# Reading antibody changes against alcohol dehydrogenase

Target, alcohol dehydrogenase (possibly a single domain): MLGRLCSKVACAREAVTTLTYDYGDQMAVVGPLGAGNDPHAHDLCAIHTGRLSVPKGWVVVRHETLRA

Starting antibody Fv, with heavy (HC) and light (LC) chains each numbered sequentially: VH: EVQLVQSGRGLVRPGGSLRLSCAASGFNFNITDLSWVRQGPGMGLEWVSTIMLILDLEYYVDSVKGRFTISRDNSKDTLFLHMTSLRAEDTAVYYCAKDSGEKGSDKGFDSWGQGTLVTVSS VL: DIVMTQSPSTLSASVGDRVTITCRASQSIYSYLAWYQQKPGKAPKLLMYKTSNRHTGVPSRFSGSGSGTEFTLTISSLQTDDFATYYCQKEDPKSSTFGPGTKVEIK

A model of the two together, with the target as the first chain:
């Protein structure tokens, strides 16, 4: 079975979250895996979700269900 | 004034390697998605690769996956394309480009470099 | 994998003509489409983004419309500066695919 893969290059792990962002608002949002049809949404595995870092001054919003 | 100034032309043999550079000024490089686009002789535009601000996510057209690597150096405001295992069909003018930087890729590629001719021939 | 196509591939027109160029996507790209103009030996210039928004400095004779899988670029009254090749592009950082281009030539 082929699930959706992590968007980080050379990562072969299955994606578990979807990252969205807005450079103008300086905001990143990580939530449950989305529908997969948004060009501004990117899928991440658990490891790269945990490592997510953003530029200085950005807000990161993480949905609690992602930690289960 | 926004400027993207690219490295000079390259001539390589098939199987060879080359690194292109694109020096940026006049915008906030650190919050901008950056791309490479190529155009073969007499051909249309082909998107090659994009590197995003977020997580330095990298995306590639299928024909270059595993051979080309996009990267950036935020301390020098410079975008790179490292090309390996080059083939005759990679012969093209390579452009670097940026989007407007405020909303990611929703404002198109609003500034372009002058182009770098890469010739792959035996 | 979304294929972008354009029609016509070449178009002959006179100054003052209304010119319409079509771009089609093999699957819906919603409104995420840009248009570019390119003259020989030059880098492309952005004309339109997100279907219908003109980039700063682009003359009002250029307009874009469409959604989903079919999009048009219209030049309401062609000027001498408008003879060029026009490309559409899917605005998706994962695969920012261009159409094959439409060359607008003097009749």
């Amino acid at each position: 079975m082929l699930g959706r893969l992590c968007s980080k290059v050379a990562c072969a792990r299955e994606a578990v979250t979807t990252l969205t962002y807005d450079y103008g608002d300086q905001m990143a949002v990580v939530g449950p895996l989305g529908a997969g049809n948004d060009p501004h949404a990117h899928d991440l595995c658990a490891i790269h979700t945990g490592r997510l870092s953003v530029p200085k001054g950005w807000v990161v919003v993480r949905h609690e269900t992602l930690r289960a | 004034e926004v400027q993207l100034v690219q490295s000079g032309r390259g001539l390589v043999r098939p199987g060879g390697s080359l690194r292109l550079s694109c020096a940026a000024s006049g915008f906030n490089f650190n919050i901008t998605d950056l791309s490479w686009v190529r155009q073969g002789p007499g051909m249309g535009l082909e998107w090659v690769s994009t590197i995003m601000l977020i997580l330095d996510l990298e995306y590639y057209v299928d024909s270059v996956k595993g051979r080309f690597t996009i990267s950036r150096d935020n301390s020098k405001d410079t975008l790179f394309l490292h090309m390996t295992s080059l083939r005759a069909e990679d012969t093209a003018v390579y452009y670097c480009a940026k989007d407007s930087g405020e909303k990611g890729s929703d404002k198109g590629f609003d500034s372009w470099g002058q182009g770098t001719l890469v010739t792959v021939s035996s | 994998d979304i294929v972008m196509t354009q029609s016509p591939s070449t178009l002959s027109a006179s100054v003052g003509d209304r010119v319409t160029i079509t771009c089609r996507a093999s699957q819906s790209i919603y409104s995420y489409l840009a248009w570019y103009q390119q003259k020989p030996g030059k880098a492309p210039k952005l004309l339109m983004y997100k279907t219908s928004n003109r980039h700063t400095g682009v003359p009002s004779r250029f307009s874009g419309s469409g959604s989903g899988t079919e999009f048009t670029l219209t030049i309401s009254s062609l000027q001498t500066d408008d003879f060029a090749t026009y490309y559409c592009q899917k605005e998706d950082p994962k695969s920012s695919t261009f159409g094959p281009g439409t060359k607008v030539e003097i009749k």

Every structure and outcome here comes from a prediction model, with nothing measured in a lab.

## HC aspartate 33 to threonine, isoleucine 54 to leucine, leucine 55 to valine, lysine 103 to glycine

How does this variant compare with the start? The predicted effect is strongly positive, and it becomes the working design.

HC Leu54 keeps the target's Tyr21 and Trp58 and adds Tyr23 and Pro55, leaving Leu19 to HC Val55. (Residues without HC or LC are the target's.) HC Ile31 takes over a backbone hydrogen bond to Tyr23 from HC Leu53. Better hydrophobic packing may outweigh the lost bonds from HC Asp33 to Tyr23, HC Leu55 to Lys8 and HC Lys103 to Asp22.

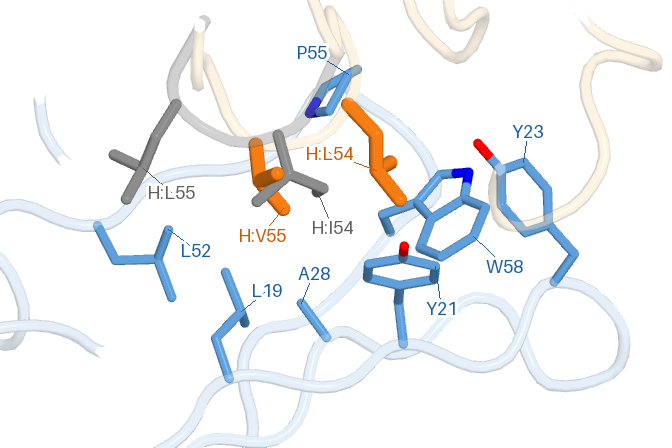
HC isoleucine 54 to leucine and leucine 55 to valine (old side chains gray, new orange), with target Leu19, Tyr21, Tyr23 and Trp58 in blue. In every panel, a dashed line is a polar contact in that particular model; the description keeps to bonds found in a majority of the models.

## HC glutamate 102 to arginine, serine 105 to alanine, aspartate 106 to asparagine; LC tyrosine 30 to arginine

What does shifting these loops toward positive charge do? The calculation sees little difference, so the working design stays.

LC Arg30 hydrogen bonds to Asn37 and HC Asn106 to His40, while HC Arg102 finds no steady partner. The new bonds may merely replace bonds to water.

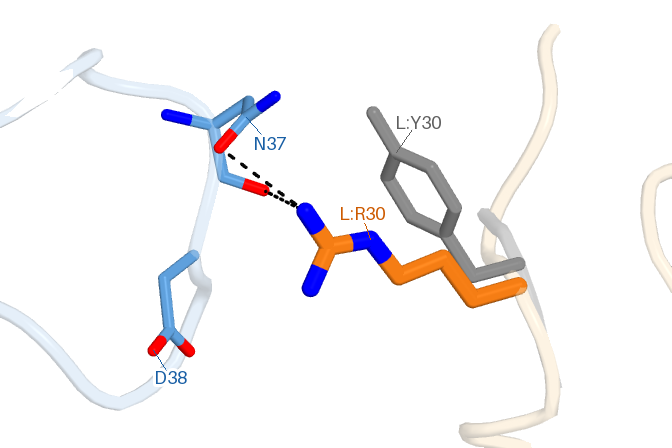
LC tyrosine 30 to arginine, beside Asn37 and Asp38.

## HC glycine 101 to glutamine, glycine 104 to serine; LC tyrosine 30 to serine

What happens when two CDR-H3 glycines gain side chains? The variant is favored by the calculation and becomes the working design.

HC Gln101 rests against Tyr23, which the glycine only grazed, and HC Gly103 gains a backbone-to-backbone hydrogen bond with it. Fewer glycines may steady the loop. LC Ser30 gives up only a faint touch on Asn37.

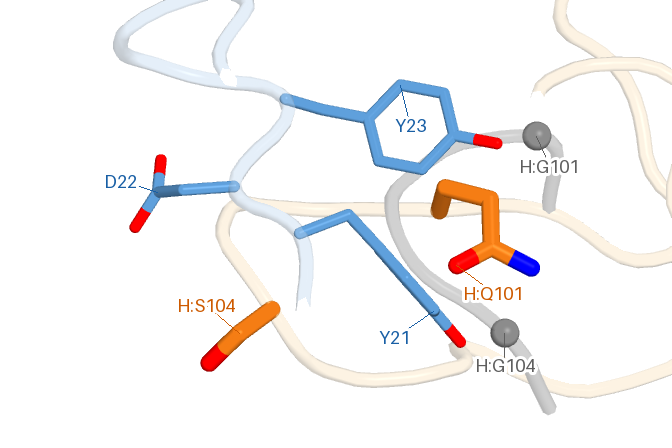
HC glycine 104 to serine and glycine 101 to glutamine near Tyr21, Asp22 and Tyr23, with the old binder laid onto the new pose.

## HC asparagine 30 to arginine, methionine 52 to isoleucine, aspartate 106 to threonine

How does one change in each heavy-chain CDR play out? The predicted effect is positive, and all three are carried forward.

Each keeps its partners: Pro55 for HC Arg30, Tyr21 and His42 for HC Ile52, His40 for HC Thr106. Nearby, HC Val55 reaches Tyr21 and HC Tyr59 hydrogen bonds to Ser7, suggesting that CDR-H2 settles more snugly.

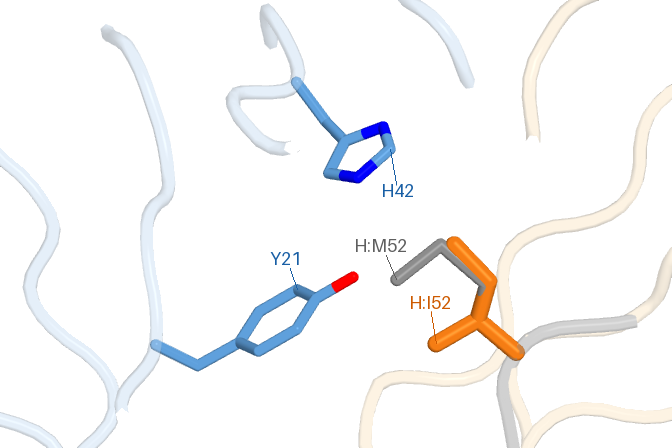
HC methionine 52 to isoleucine, beside Tyr21 and His42.

## HC arginine 30 to tyrosine, leucine 57 to isoleucine; LC tyrosine 32 to valine

Where does this trio lead? It is disfavored by the calculation and set aside.

HC Ile57 keeps His42 but loses Ser7 and Lys8, perhaps because it branches closer to the backbone. HC Tyr30 only brushes Pro55, LC Val32 leaves Pro39, and LC Lys94 loses its hydrogen bond to Pro39's backbone.

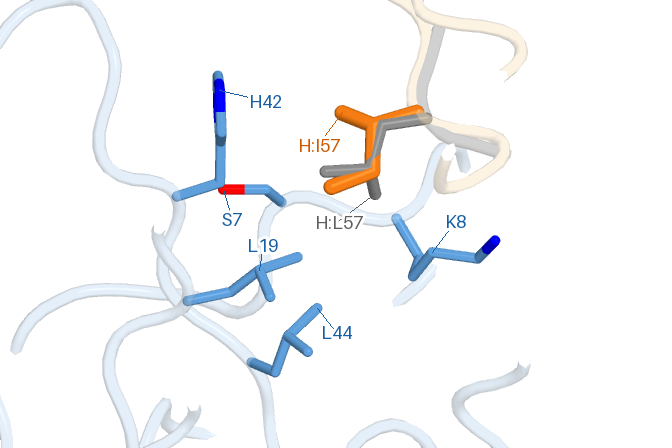
HC leucine 57 to isoleucine, near Ser7, Lys8 and His42.

## HC arginine 30 to tryptophan, isoleucine 31 to valine; LC tyrosine 32 to phenylalanine, proline 93 to tyrosine

What comes of more aromatic rings? The predicted effect is negative, leaving the working design unchanged.

Both HC replacements keep their contacts, and LC Phe32 adds His40. LC Tyr93, however, only skims Pro39 and His40, where proline sat closely, and LC Lys94 loses its Pro39 bond. The cost may lie in CDR-L3.

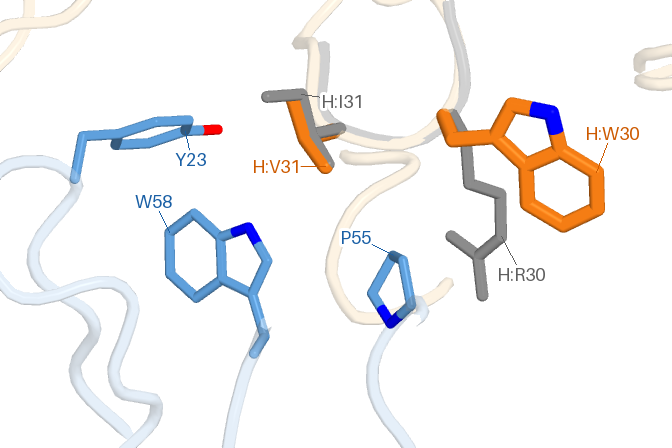
HC isoleucine 31 to valine and arginine 30 to tryptophan, near Tyr23, Pro55 and Trp58.

## HC aspartate 56 to glycine, tyrosine 59 to asparagine, glycine 103 to leucine

How do CDR-H2 and CDR-H3 take these changes? They are predicted to be very damaging and are dropped.

HC Gly56 cannot form the salt bridge to Lys8. HC Asn59 loses the tyrosine's packing and hydrogen bonds with Ser7 and His42, and HC Leu103 loses the backbone bond to Tyr23. Any of these could contribute.

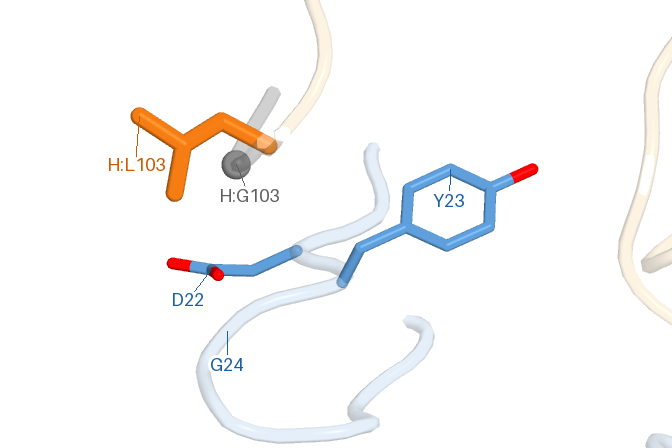
HC glycine 103 to leucine, beside Asp22, Tyr23 and Gly24.

## HC isoleucine 31 to methionine; LC tyrosine 32 to valine, proline 93 to glutamine

What do two flexible side chains and a valine bring? The calculation strongly disfavors them, so none is kept.

LC Gln93 gains hydrogen bonds to Tyr21, His42 and Pro39, but LC Lys94 loses its Pro39 bond and HC Met31 stops packing against Tyr23. The new polar contacts apparently cannot replace the previous fit.

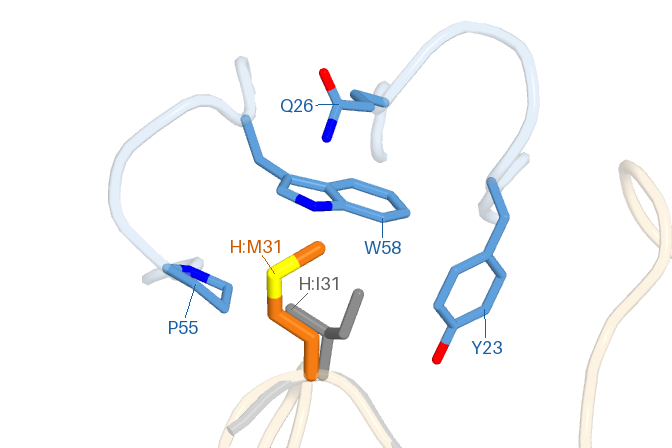
HC isoleucine 31 to methionine, near Tyr23, Pro55 and Trp58.

## HC leucine 57 to valine, tyrosine 59 to valine; LC tyrosine 32 to serine

What follows from three smaller side chains? The predicted effect is strongly negative, and the variant is discarded.

No reliable pose emerges, so new contacts cannot be read. HC Leu57 and HC Tyr59 both cover Ser7 and His42 in the working design, and shrinking them together plausibly removes that support.

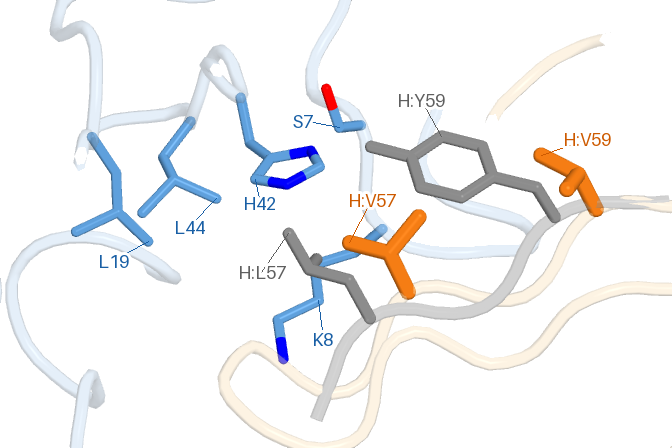
HC leucine 57 to valine and tyrosine 59 to valine, near Ser7, Lys8 and His42.

## HC isoleucine 52 to histidine, leucine 54 to methionine, valine 55 to leucine, glycine 103 to lysine

How does a mix of new and starting residues fare? It is strongly disfavored, and the working design stands.

HC Lys103 regains the Asp22 salt bridge but loses the Tyr23 backbone bond. HC Met54 also leaves Tyr23, HC Leu55 leaves Leu52, and HC His52 hydrogen bonds to Tyr21 but releases His42. Close packing seems to matter more than the charge pair.

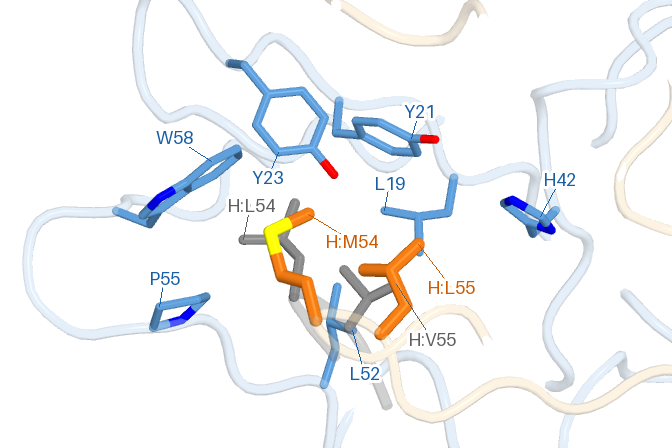
HC leucine 54 to methionine and valine 55 to leucine, near Tyr21, Tyr23 and Leu52.

## HC leucine 54 to lysine, serine 104 to tyrosine; LC glutamate 91 to isoleucine

What results from moving charges and bulk around? The variant is predicted to be highly damaging and goes no further.

HC Lys54 puts a charge among Tyr21, Pro55 and Trp58, probably a costly place to shed water. Both it and HC Ile31 lose interactions with Tyr23, although HC Tyr104 gains a hydrogen bond to Asp38.

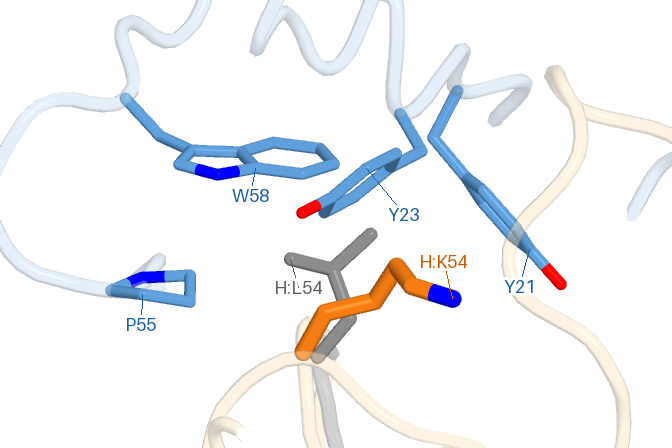
HC leucine 54 to lysine, among Tyr21, Tyr23, Pro55 and Trp58.

## HC valine 55 to leucine; LC tyrosine 32 to arginine, glutamate 91 to phenylalanine, proline 93 to alanine

What does this mostly light-chain variant do? Its predicted effect is sharply negative, so nothing carries over.

HC Leu55 again trades Leu52 for a backbone bond to Lys8. LC Ala93 bonds to Pro39's backbone but stops packing against it, and LC Phe91 finds no partner. Contacts with Pro55, His42 and His40 also lapse on the heavy chain, suggesting a wider shift.

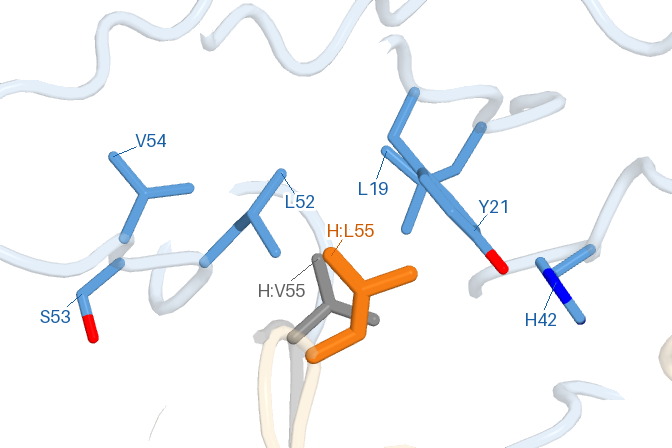
HC valine 55 to leucine, near Leu19, Tyr21 and Leu52.

## HC leucine 54 to glutamine, serine 105 to leucine; LC aspartate 92 to methionine

How does rearranging polar and oily groups turn out? The calculation strongly disfavors it, and the working design remains.

HC Gln54 keeps all four neighbors and hydrogen bonds to Tyr23, but HC Ile31 loses its own bond there. HC Leu105 takes over His40 from HC Thr106. An amide may suit the aromatic patch less well than leucine.

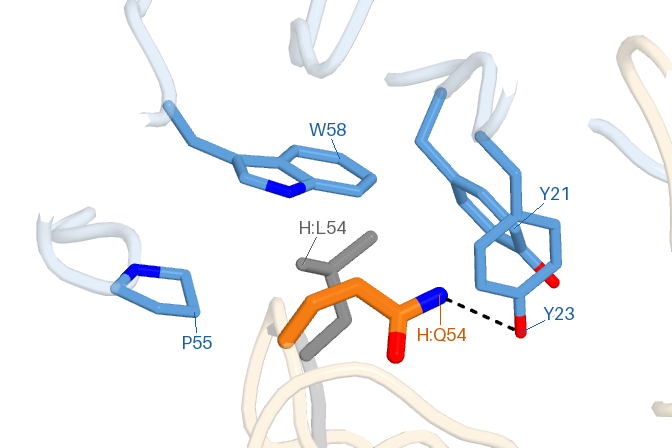
HC leucine 54 to glutamine, among Tyr21, Tyr23, Pro55 and Trp58.

## HC leucine 57 to alanine, tyrosine 59 to phenylalanine, glycine 103 to threonine

What happens when CDR-H2 is trimmed and CDR-H3 gains bulk? The predicted effect is severely negative, and the changes are dropped.

The model finds no dependable placement. HC Phe59 lacks the hydroxyl for bonding to Ser7 and His42, and HC Ala57 has little reach, but HC Thr103 could also be responsible.

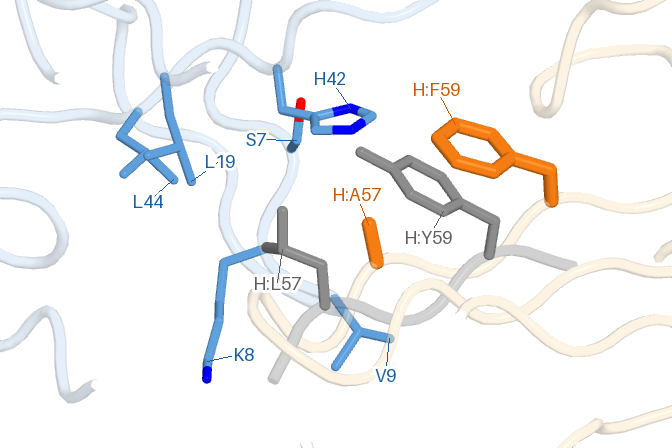
HC leucine 57 to alanine and tyrosine 59 to phenylalanine, near Ser7, Lys8 and His42.

## HC aspartate 56 to alanine, serine 104 to arginine, serine 105 to histidine; LC tyrosine 32 to glycine

What is the effect of changes across three loops? They are predicted to be tolerated, with no gain to carry forward.

HC Ala56 loses the Lys8 salt bridge but keeps its backbone bond. HC Arg104 meets Asp22, and LC Ser31 covers Pro39 as LC Gly32 withdraws. The salt bridge and the tyrosine ring both look dispensable in this combination.

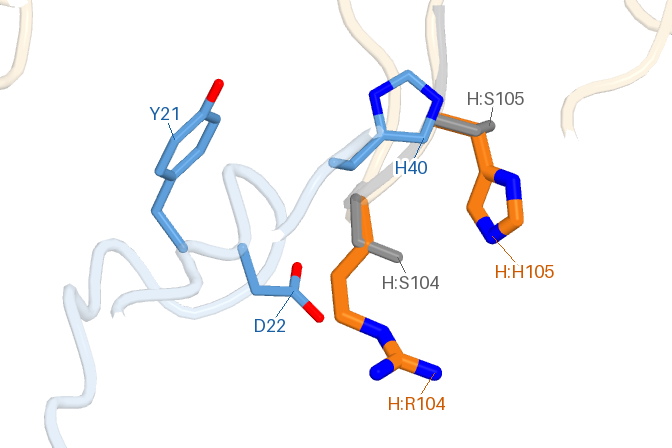
HC serine 104 to arginine and serine 105 to histidine, near Tyr21, Asp22 and His40.

## HC isoleucine 31 to valine, serine 104 to alanine; LC tyrosine 32 to asparagine

How does this round of trimming compare? The predicted effect is about neutral, so the working design stays.

HC Val31 preserves the contacts with Tyr23, Pro55 and Trp58, suggesting either branched residue fits. HC Ala104 remains peripheral, and LC Asn32 only grazes Pro39.

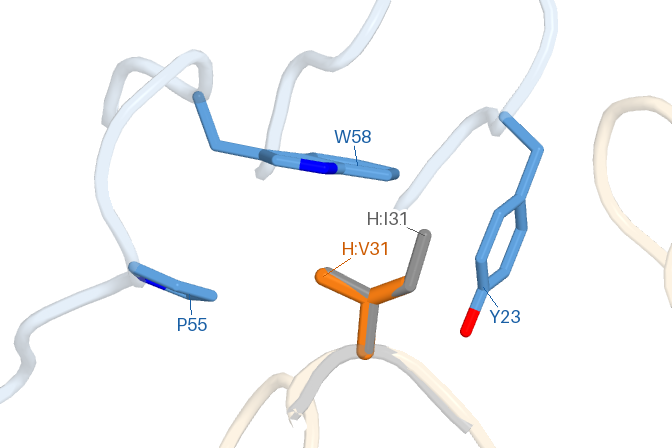
HC isoleucine 31 to valine, near Tyr23, Pro55 and Trp58.

## HC valine 55 to isoleucine, leucine 57 to phenylalanine; LC tyrosine 32 to threonine

What does a bulkier CDR-H2 bring? The variant is disfavored by the calculation and is not adopted.

HC Phe57 reaches further, to Leu19 and Leu44, yet HC Ile55 loses Leu52, HC Ile52 loses His42, and HC Tyr59 loses its Ser7 bond. The extra bulk may displace its neighbors.

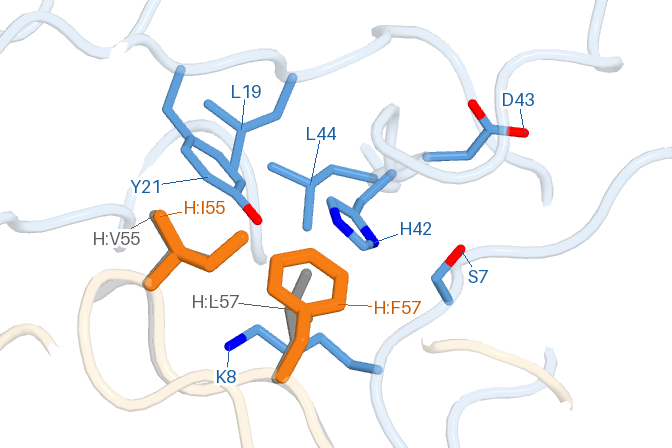
HC leucine 57 to phenylalanine and valine 55 to isoleucine, near Leu19, His42 and Leu44.

## HC glycine 103 to isoleucine, serine 105 to histidine; LC lysine 94 to threonine

How do CDR-H3 and CDR-L3 respond? The predicted effect is negative, and the working design is retained.

HC Ile103 keeps the Tyr23 backbone bond, and HC His105 meets His40. LC Thr94, however, lacks lysine's long reach and loses the hydrogen bonds to the backbone of Asp38, Pro39 and Ala41, the likeliest cost.

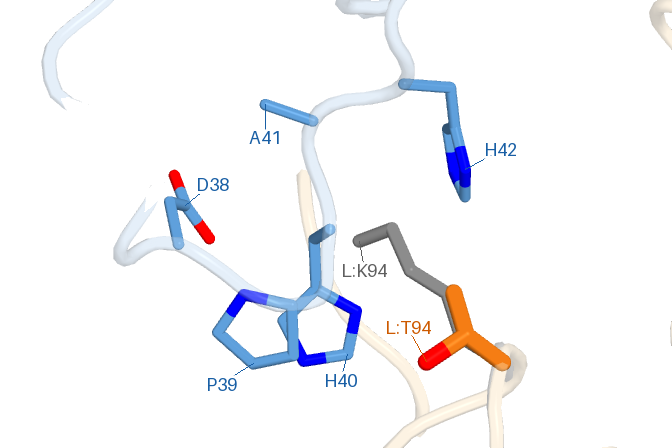
LC lysine 94 to threonine, beside Asp38, Pro39 and Ala41.

## What the target wants

The best design combines the first, third and fourth variants. It is strongly favored over the start, and its predicted interface is confident.

Final sequence: VH: EVQLVQSGRGLVRPGGSLRLSCAASGFNFRITTLSWVRQGPGMGLEWVSTIILLVDLEYYVDSVKGRFTISRDNSKDTLFLHMTSLRAEDTAVYYCAKDSQEGSSTKGFDSWGQGTLVTVSS VL: DIVMTQSPSTLSASVGDRVTITCRASQSISSYLAWYQQKPGKAPKLLMYKTSNRHTGVPSRFSGSGSGTEFTLTISSLQTDDFATYYCQKEDPKSSTFGPGTKVEIK

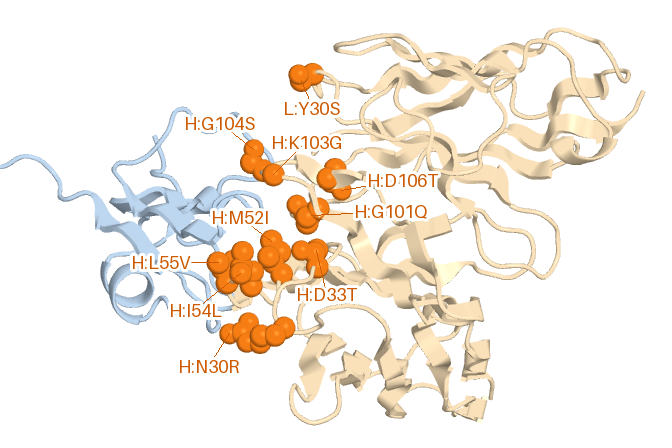
The whole final complex, target pale blue and binder pale orange, with side chains that differ from the start as orange spheres.

The predictions favor compact hydrophobic residues on the patch formed by Leu19, Tyr21, Tyr23, Leu52, Pro55 and Trp58: isoleucine or valine at HC 31, isoleucine at HC 52, leucine at HC 54 and valine at HC 55. Tyr23 also takes packing from HC Gln101 and a backbone bond from HC Gly103. Around Ser7 and His42, the calculation prefers HC Leu57 and HC Tyr59. The loop from Asp38 to Ala41 suits LC Pro93 for packing and LC Lys94 as a long hydrogen bond donor.

HC 56, HC 104 and LC 32 appear more forgiving. The predictions argue against polar or charged residues at HC 54, extra bulk at HC 55 or HC 103, replacing HC Leu57 or HC Tyr59, and trading close packing for new polar bonds. Because every variant combines changes, each single-position preference remains an inference.